Side-chain changes in an antibody Fv designed against UPF0235 protein GF368_00530

The target was GF368_00530, a small protein of the UPF0235 family, with the sequence: MSEIKPLQNGIMVTIKVKPNSPKFKIEREKNRIIVNCQSPPEDNQANKEIIKELENLTRRKVKIVRGLTSKKKSIIIHNITEKEFEELIS

Its binding site spanned a set of strands, nearby loops and part of a helix. The starting antibody Fv had the sequence: VH: QVQLVQSGAEVKKPGASVKVSCKASGYTFTDYFMNWVRQAPGQGLEWMGDILPANGETQYDKKFQGRVTMTRDTSISTAYMELSRLRSDDTAVYYCARRPPADVGDASLDVWGQGTTVTVSS VL: DIQMTQSPSFLSASVGDRVTITCRASQGVSRYLAWYQQKPEKAPKRLIYAASSLASGVPSRFSGSGSGTEFTLTISSLQPEDFATYYCQQYGSDVLTFGQGTKLEIK

Residues were numbered sequentially along each chain, without an antibody numbering scheme. The target's strands contributed L7, M12, K63, I64, V65, R66, I76 and H78 to the site, the helix N47, K48 and I51, and the loops D43, N44, G67, L68 and T69. All structures and shifts in binding came from a computational model assessing predicted interfaces, and none was measured. Each variant was made from, and compared with, the best design so far, called the baseline.

Heavy-chain F33Y, in CDR-H1, was predicted to be neutral. The phenylalanine lay against target V65 and R66, and tyrosine kept both contacts while adding a hydrogen bond to R66. The bond brought no evident advantage, perhaps because both partners could bond equally well with water.

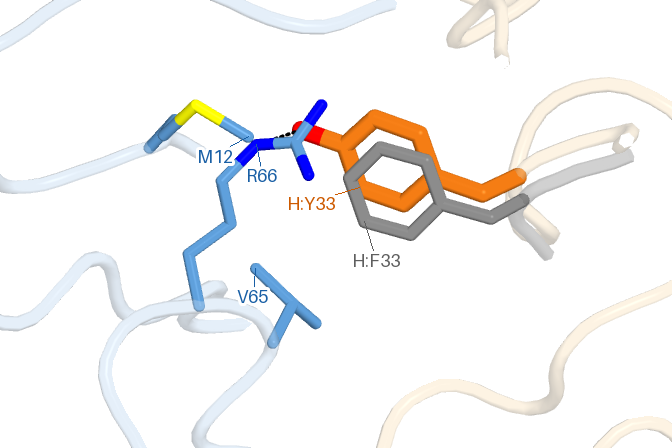
Heavy-chain F33Y, with the old side chain in gray, the new one in orange and target M12, V65 and R66 in blue. These views use one predicted model apiece and draw its polar contacts as dashes; a bond that most other predictions lack is treated as absent in the text.

Heavy-chain E57R, in CDR-H2, ranked worse. The glutamate had formed a salt bridge with target K5, whereas arginine placed a positive charge beside that lysine. Turning attraction into repulsion probably outweighed a backbone hydrogen bond gained between light-chain G92 and target T69.

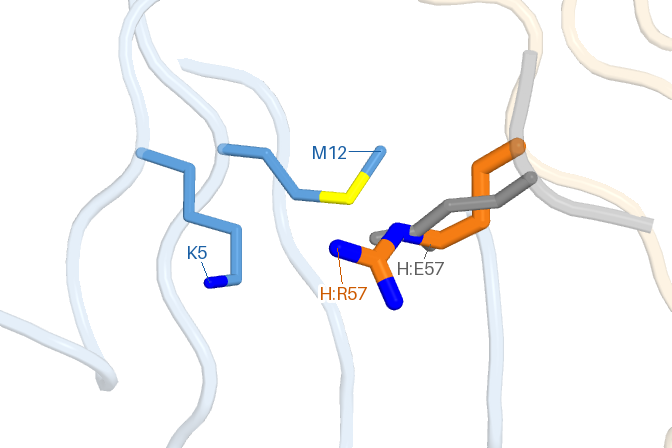
Heavy-chain E57R with target K5 and M12.

The CDR-H1 change heavy-chain T28E left the ranking about the same. Neither threonine nor glutamate made a persistent contact with the target, so the added charge had no apparent partner. Elsewhere, heavy-chain R99 no longer sat near the similarly charged target R66.

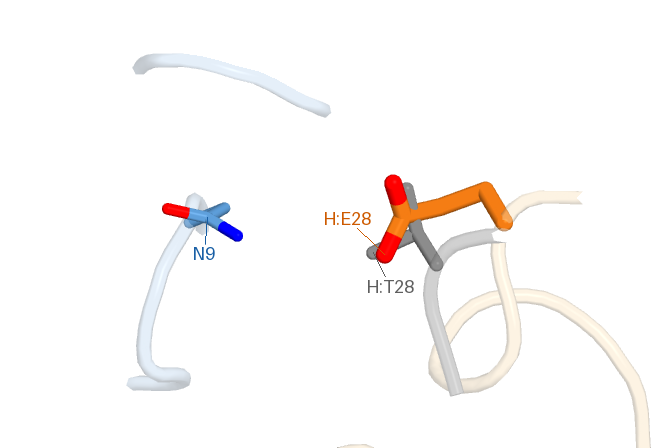
Heavy-chain T28E with target N9.

In CDR-H3, heavy-chain R99K was predicted to be neutral. The arginine had been close to target R66, a potentially repulsive pairing, while lysine stayed largely clear of the target. Since separating the charges did not help, their proximity probably cost little.

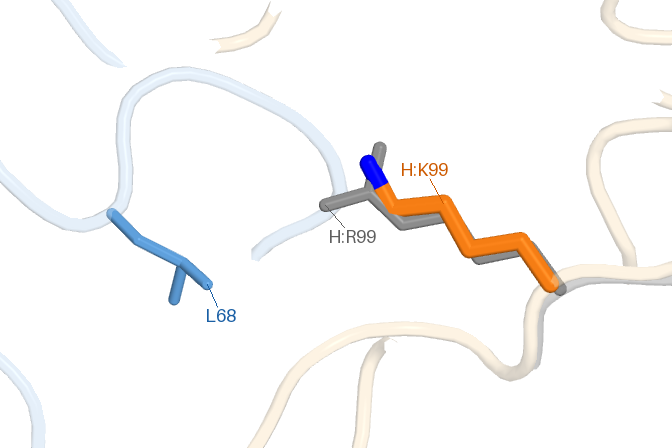
Heavy-chain R99K, shown with target L68.

The double variant heavy-chain D31W/light-chain Y91I ranked level with the baseline. In CDR-H1, the aspartate had only grazed target H78, but tryptophan spread across target L7, N9, I76 and H78. In CDR-L3, isoleucine gave up most of the tyrosine's contact with target L68. Heavy-chain R99 also gained a hydrogen bond to the backbone of target V65. A gain at one position may have offset a loss at the other, or neither may have mattered much.

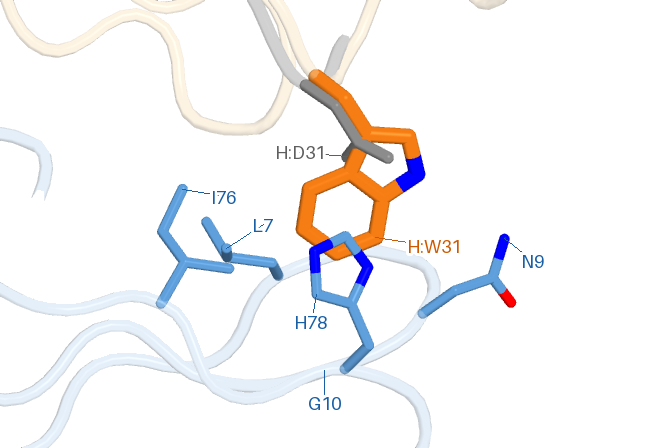
Heavy-chain D31W with target L7, N9, I76 and H78.

Light-chain Y32F, in CDR-L1, made no appreciable difference to predicted binding. Removing the hydroxyl eliminated a hydrogen bond to target N47, but the ring still rested on target L68 and T69, suggesting that the bond was dispensable. Heavy-chain R99 also moved apart from target R66.

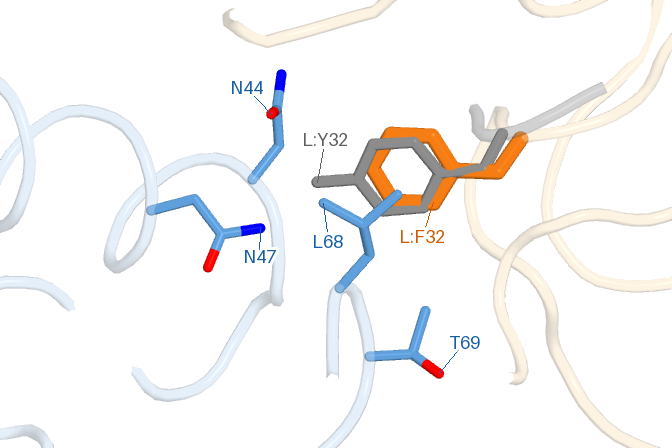
Light-chain Y32F with target N44, N47, L68 and T69.

Heavy-chain A54F/light-chain D94A was predicted to be strongly deleterious. In the baseline, the CDR-H2 alanine made only glancing contact with target L7, while the CDR-L3 aspartate lay against target R66 and hydrogen-bonded to the backbone of target G67. The variant could not be placed reliably on the target, leaving its contacts unknown. Crowding by the new ring and loss of the aspartate were both plausible causes, and this variant could not separate them.

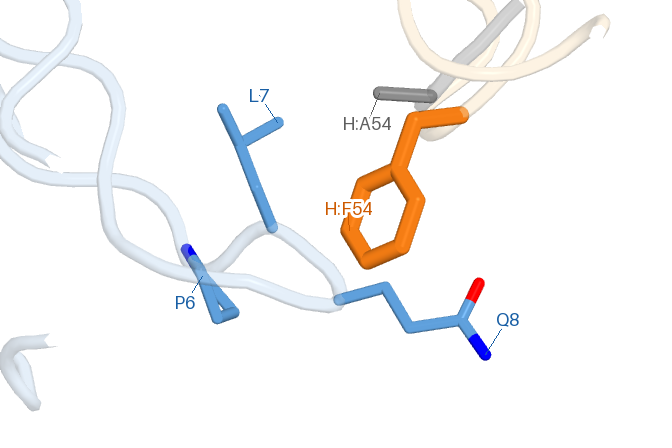
Heavy-chain A54F with target P6, L7 and Q8.

Light-chain D94K ranked far worse, and again no dependable binding geometry emerged. Here a change at this position was sufficient by itself. A lysine side chain cannot accept a hydrogen bond from the backbone of target G67, and it would bring positive charge toward target R66. Both variants lacking the aspartate were therefore consistent with its anchoring CDR-L3 to this loop.

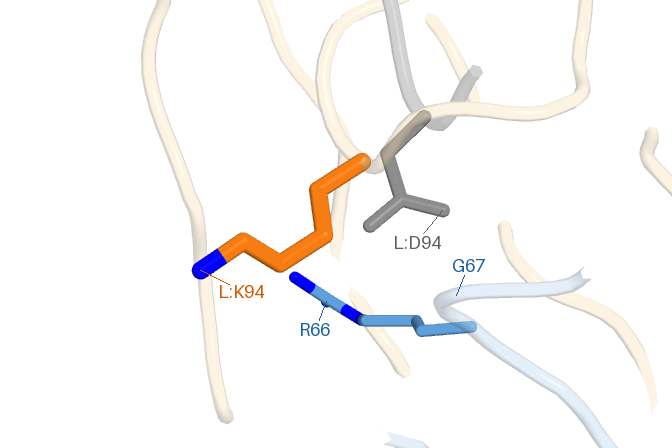
Light-chain D94K with target R66 and G67.

The prediction for light-chain Y91F was neutral. Tyrosine and phenylalanine both rested against target L68. A leucine side chain offers nothing for a hydroxyl to bond with, which probably explained why either ring served.

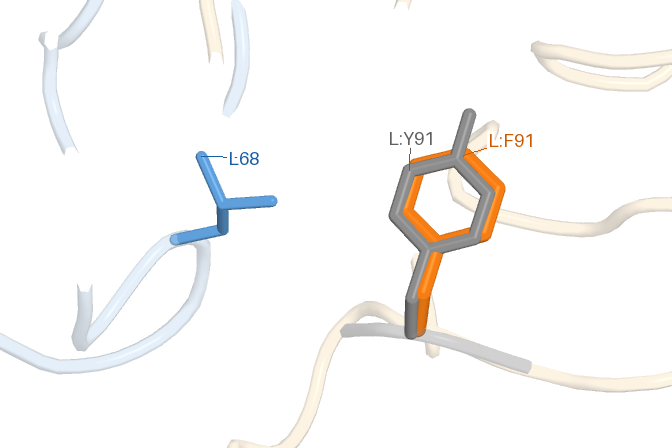
Light-chain Y91F beside target L68.

Light-chain Y32Q was predicted to be deleterious. Glutamine still contacted target L68 and T69, but the hydrogen bond to target N47 was lost, as was the proximity of heavy-chain R99 to target R66. The same losses had carried no penalty with phenylalanine at this position. The likely difference was the aromatic ring, whose broad, rigid face should cover a leucine better than a flexible polar side chain does.

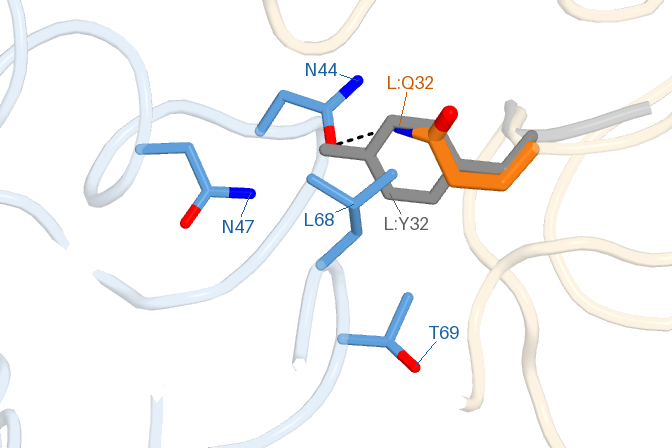
Light-chain Y32Q with target N44, N47, L68 and T69.

Heavy-chain D103I/V104Q, at adjacent CDR-H3 positions, ranked about the same as the baseline. Isoleucine lay against target K63 as the aspartate had, while glutamine kept only a trace of the valine's contact with target K48. A negative charge beside K63 thus seemed unnecessary, although opposing effects of the two changes could not be excluded.

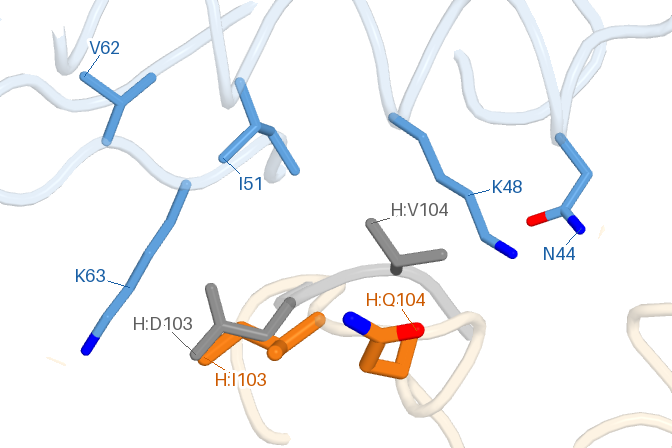
Heavy-chain D103I/V104Q with target N44, K48, I51, V62 and K63.

Heavy-chain A102Y, also in CDR-H3, was predicted to be beneficial and replaced the starting design as the baseline. The alanine had contacted target L68 and formed a backbone-to-backbone hydrogen bond with target I64. Tyrosine preserved both interactions and additionally settled against target N47, I51 and I64. Its ring appeared to fill a partly hydrophobic space between helix and strand that a methyl group could not reach. Light-chain G92 also gained a backbone-to-backbone hydrogen bond with target T69.

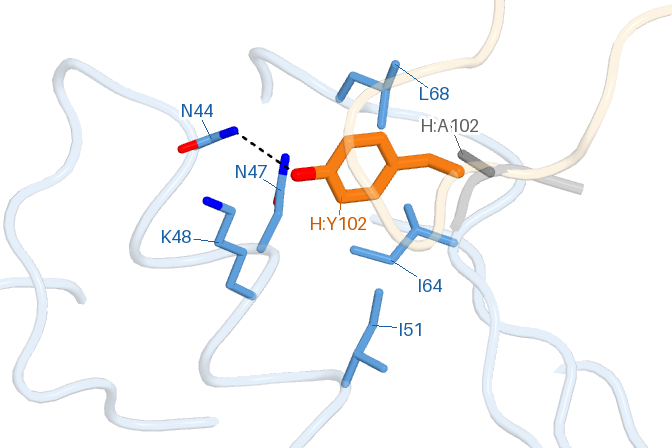
Heavy-chain A102Y with target N47, I51, I64 and L68.

Heavy-chain F33L/L52F ranked better than this baseline, and both changes were carried forward. In CDR-H2, the leucine had by then been only brushing target M12 and I76, whereas phenylalanine made full contact with both and with target V65. In CDR-H1, the smaller leucine kept target V65 but lost R66. Heavy-chain P101 also came to lie against V65. Exchanging the positions of ring and leucine plausibly covered the hydrophobic strand surface more completely, though neither change could be credited alone.

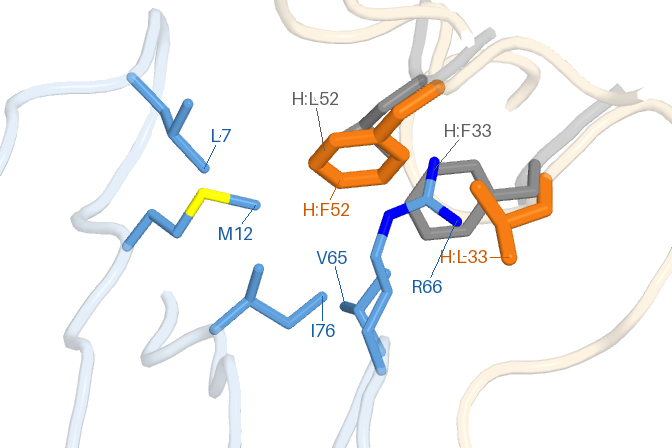
Heavy-chain F33L/L52F with target L7, M12, V65, R66 and I76.

Heavy-chain P101E ranked far worse. The CDR-H3 proline had rested on target K63 and V65. Glutamate retained K63 and formed a salt bridge with target K61, but lost V65. Next to it, heavy-chain Y102 lost its contacts with target N47 and I51, along with a hydrogen bond it made to target N44 in this baseline. New contacts to N44 from heavy-chain V104 and light-chain Y32 did not compensate. Proline restricts the backbone, and it probably held the loop in a shape that seated the neighboring tyrosine.

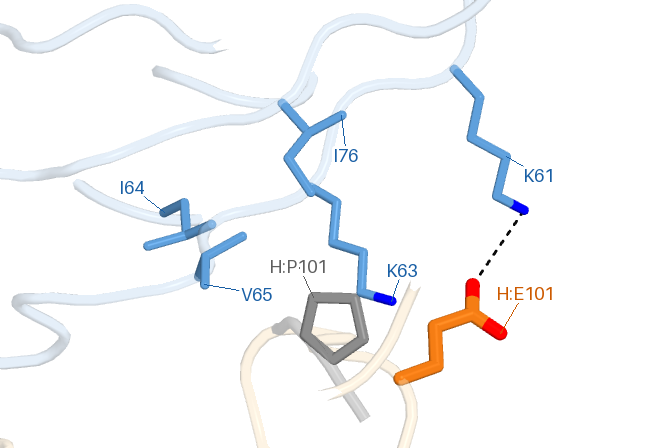
Heavy-chain P101E with target K61, K63, I64, V65 and I76.

In CDR-L3, light-chain G92H was predicted to be deleterious. Histidine kept the glycine's backbone hydrogen bond to target T69 and added contact with that residue. However, light-chain Y91 lost its hold on target L68, and the hydrogen bond from light-chain Y32 switched from target N47 to N44. At target R66, contact with heavy-chain Q59 gave way to contacts with heavy-chain L33 and the backbone of heavy-chain E57. These scattered differences suggested that making room for the side chain disturbed the fit of both chains.

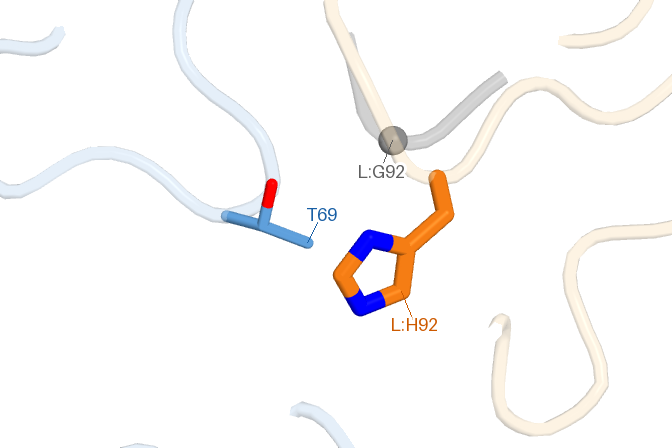
Light-chain G92H beside target T69.

The reversion heavy-chain Y102A ranked worse. Alanine kept the backbone hydrogen bond with target I64 and the contact with target L68, but lost the ring's contacts with target N47, I51 and I64 and the hydrogen bond to target N44. Light-chain Y32 bonded to N44 instead. The result supported the inference that filling this space mattered, now with heavy-chain L33 and F52 present.

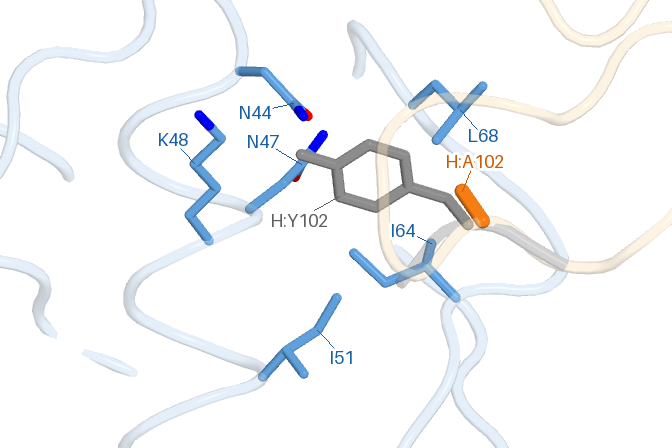
Heavy-chain Y102A with target N44, N47, I51, I64 and L68.

Heavy-chain V104G was predicted to be strongly beneficial and became the baseline. The valine had been making only marginal contact with target K48, and glycine just skimmed target K48 and I51. Heavy-chain P101 gained contact with target I76, while heavy-chain Y102 lost its hydrogen bond to target N44. These small differences did not explain so large an effect. Glycine may have allowed CDR-H3 a backbone conformation that the branched valine resisted.

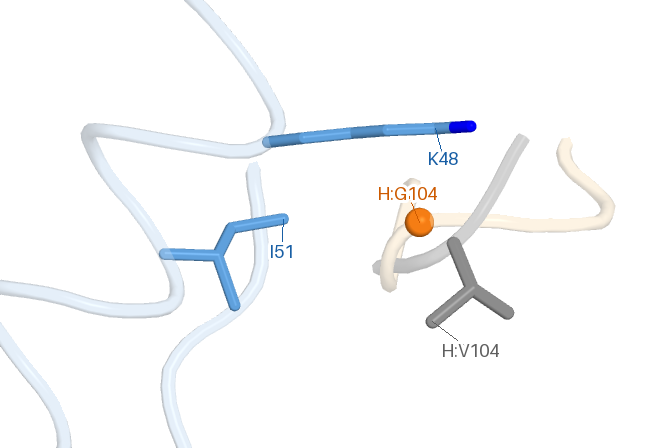
Heavy-chain V104G with target K48 and I51.

The best design overall carried heavy-chain F33L/L52F/A102Y/V104G with an unchanged light chain. It ranked far better than the starting Fv, and its interface was predicted with confidence. Its sequence was: VH: QVQLVQSGAEVKKPGASVKVSCKASGYTFTDYLMNWVRQAPGQGLEWMGDIFPANGETQYDKKFQGRVTMTRDTSISTAYMELSRLRSDDTAVYYCARRPPYDGGDASLDVWGQGTTVTVSS VL: DIQMTQSPSFLSASVGDRVTITCRASQGVSRYLAWYQQKPEKAPKRLIYAASSLASGVPSRFSGSGSGTEFTLTISSLQPEDFATYYCQQYGSDVLTFGQGTKLEIK

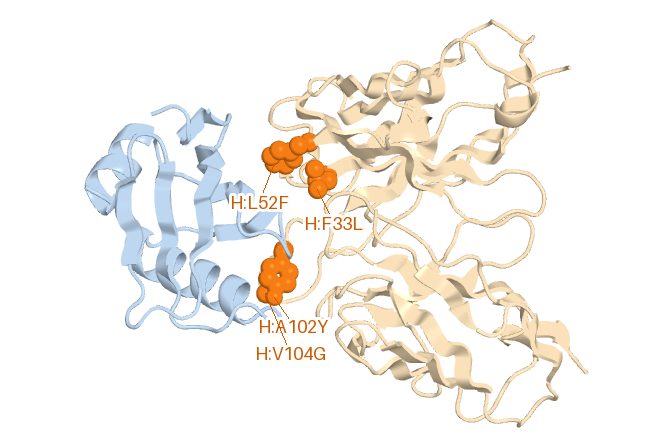
The whole final complex, with the target in pale blue, the binder in pale orange and the side chains that differ from the start as orange spheres.

Taken together, the predictions favored a binder that covered the target's hydrophobic surfaces while hydrogen-bonding to its exposed backbone. In heavy-chain CDR-H3, they favored proline at 101 against the strands, a large aromatic side chain at 102 among target N47, I51, I64 and L68, and glycine at 104. Heavy-chain L33 and F52 were favored as a pair over the patch formed by target M12, V65 and I76. On the light chain, the preferences were an aromatic ring at 32 against target L68 and T69, glycine at 92 beside T69, and aspartate at 94 at target R66 and G67. Tyrosine and phenylalanine served about equally at light-chain 32 and 91. Heavy-chain D50 formed a salt bridge with target R66 in both the starting and final designs, but was never varied.

The predictions argued against positive charge at heavy-chain 57 or light-chain 94, both near basic target residues, and against bulk at light-chain 92 or loss of the ring at light-chain 32 or heavy-chain 102. Added polar contacts were a poor guide by themselves: a hydrogen bond from heavy-chain 33 brought no predicted gain, and a salt bridge from heavy-chain 101 did not make up for losing the proline and the close fit around it.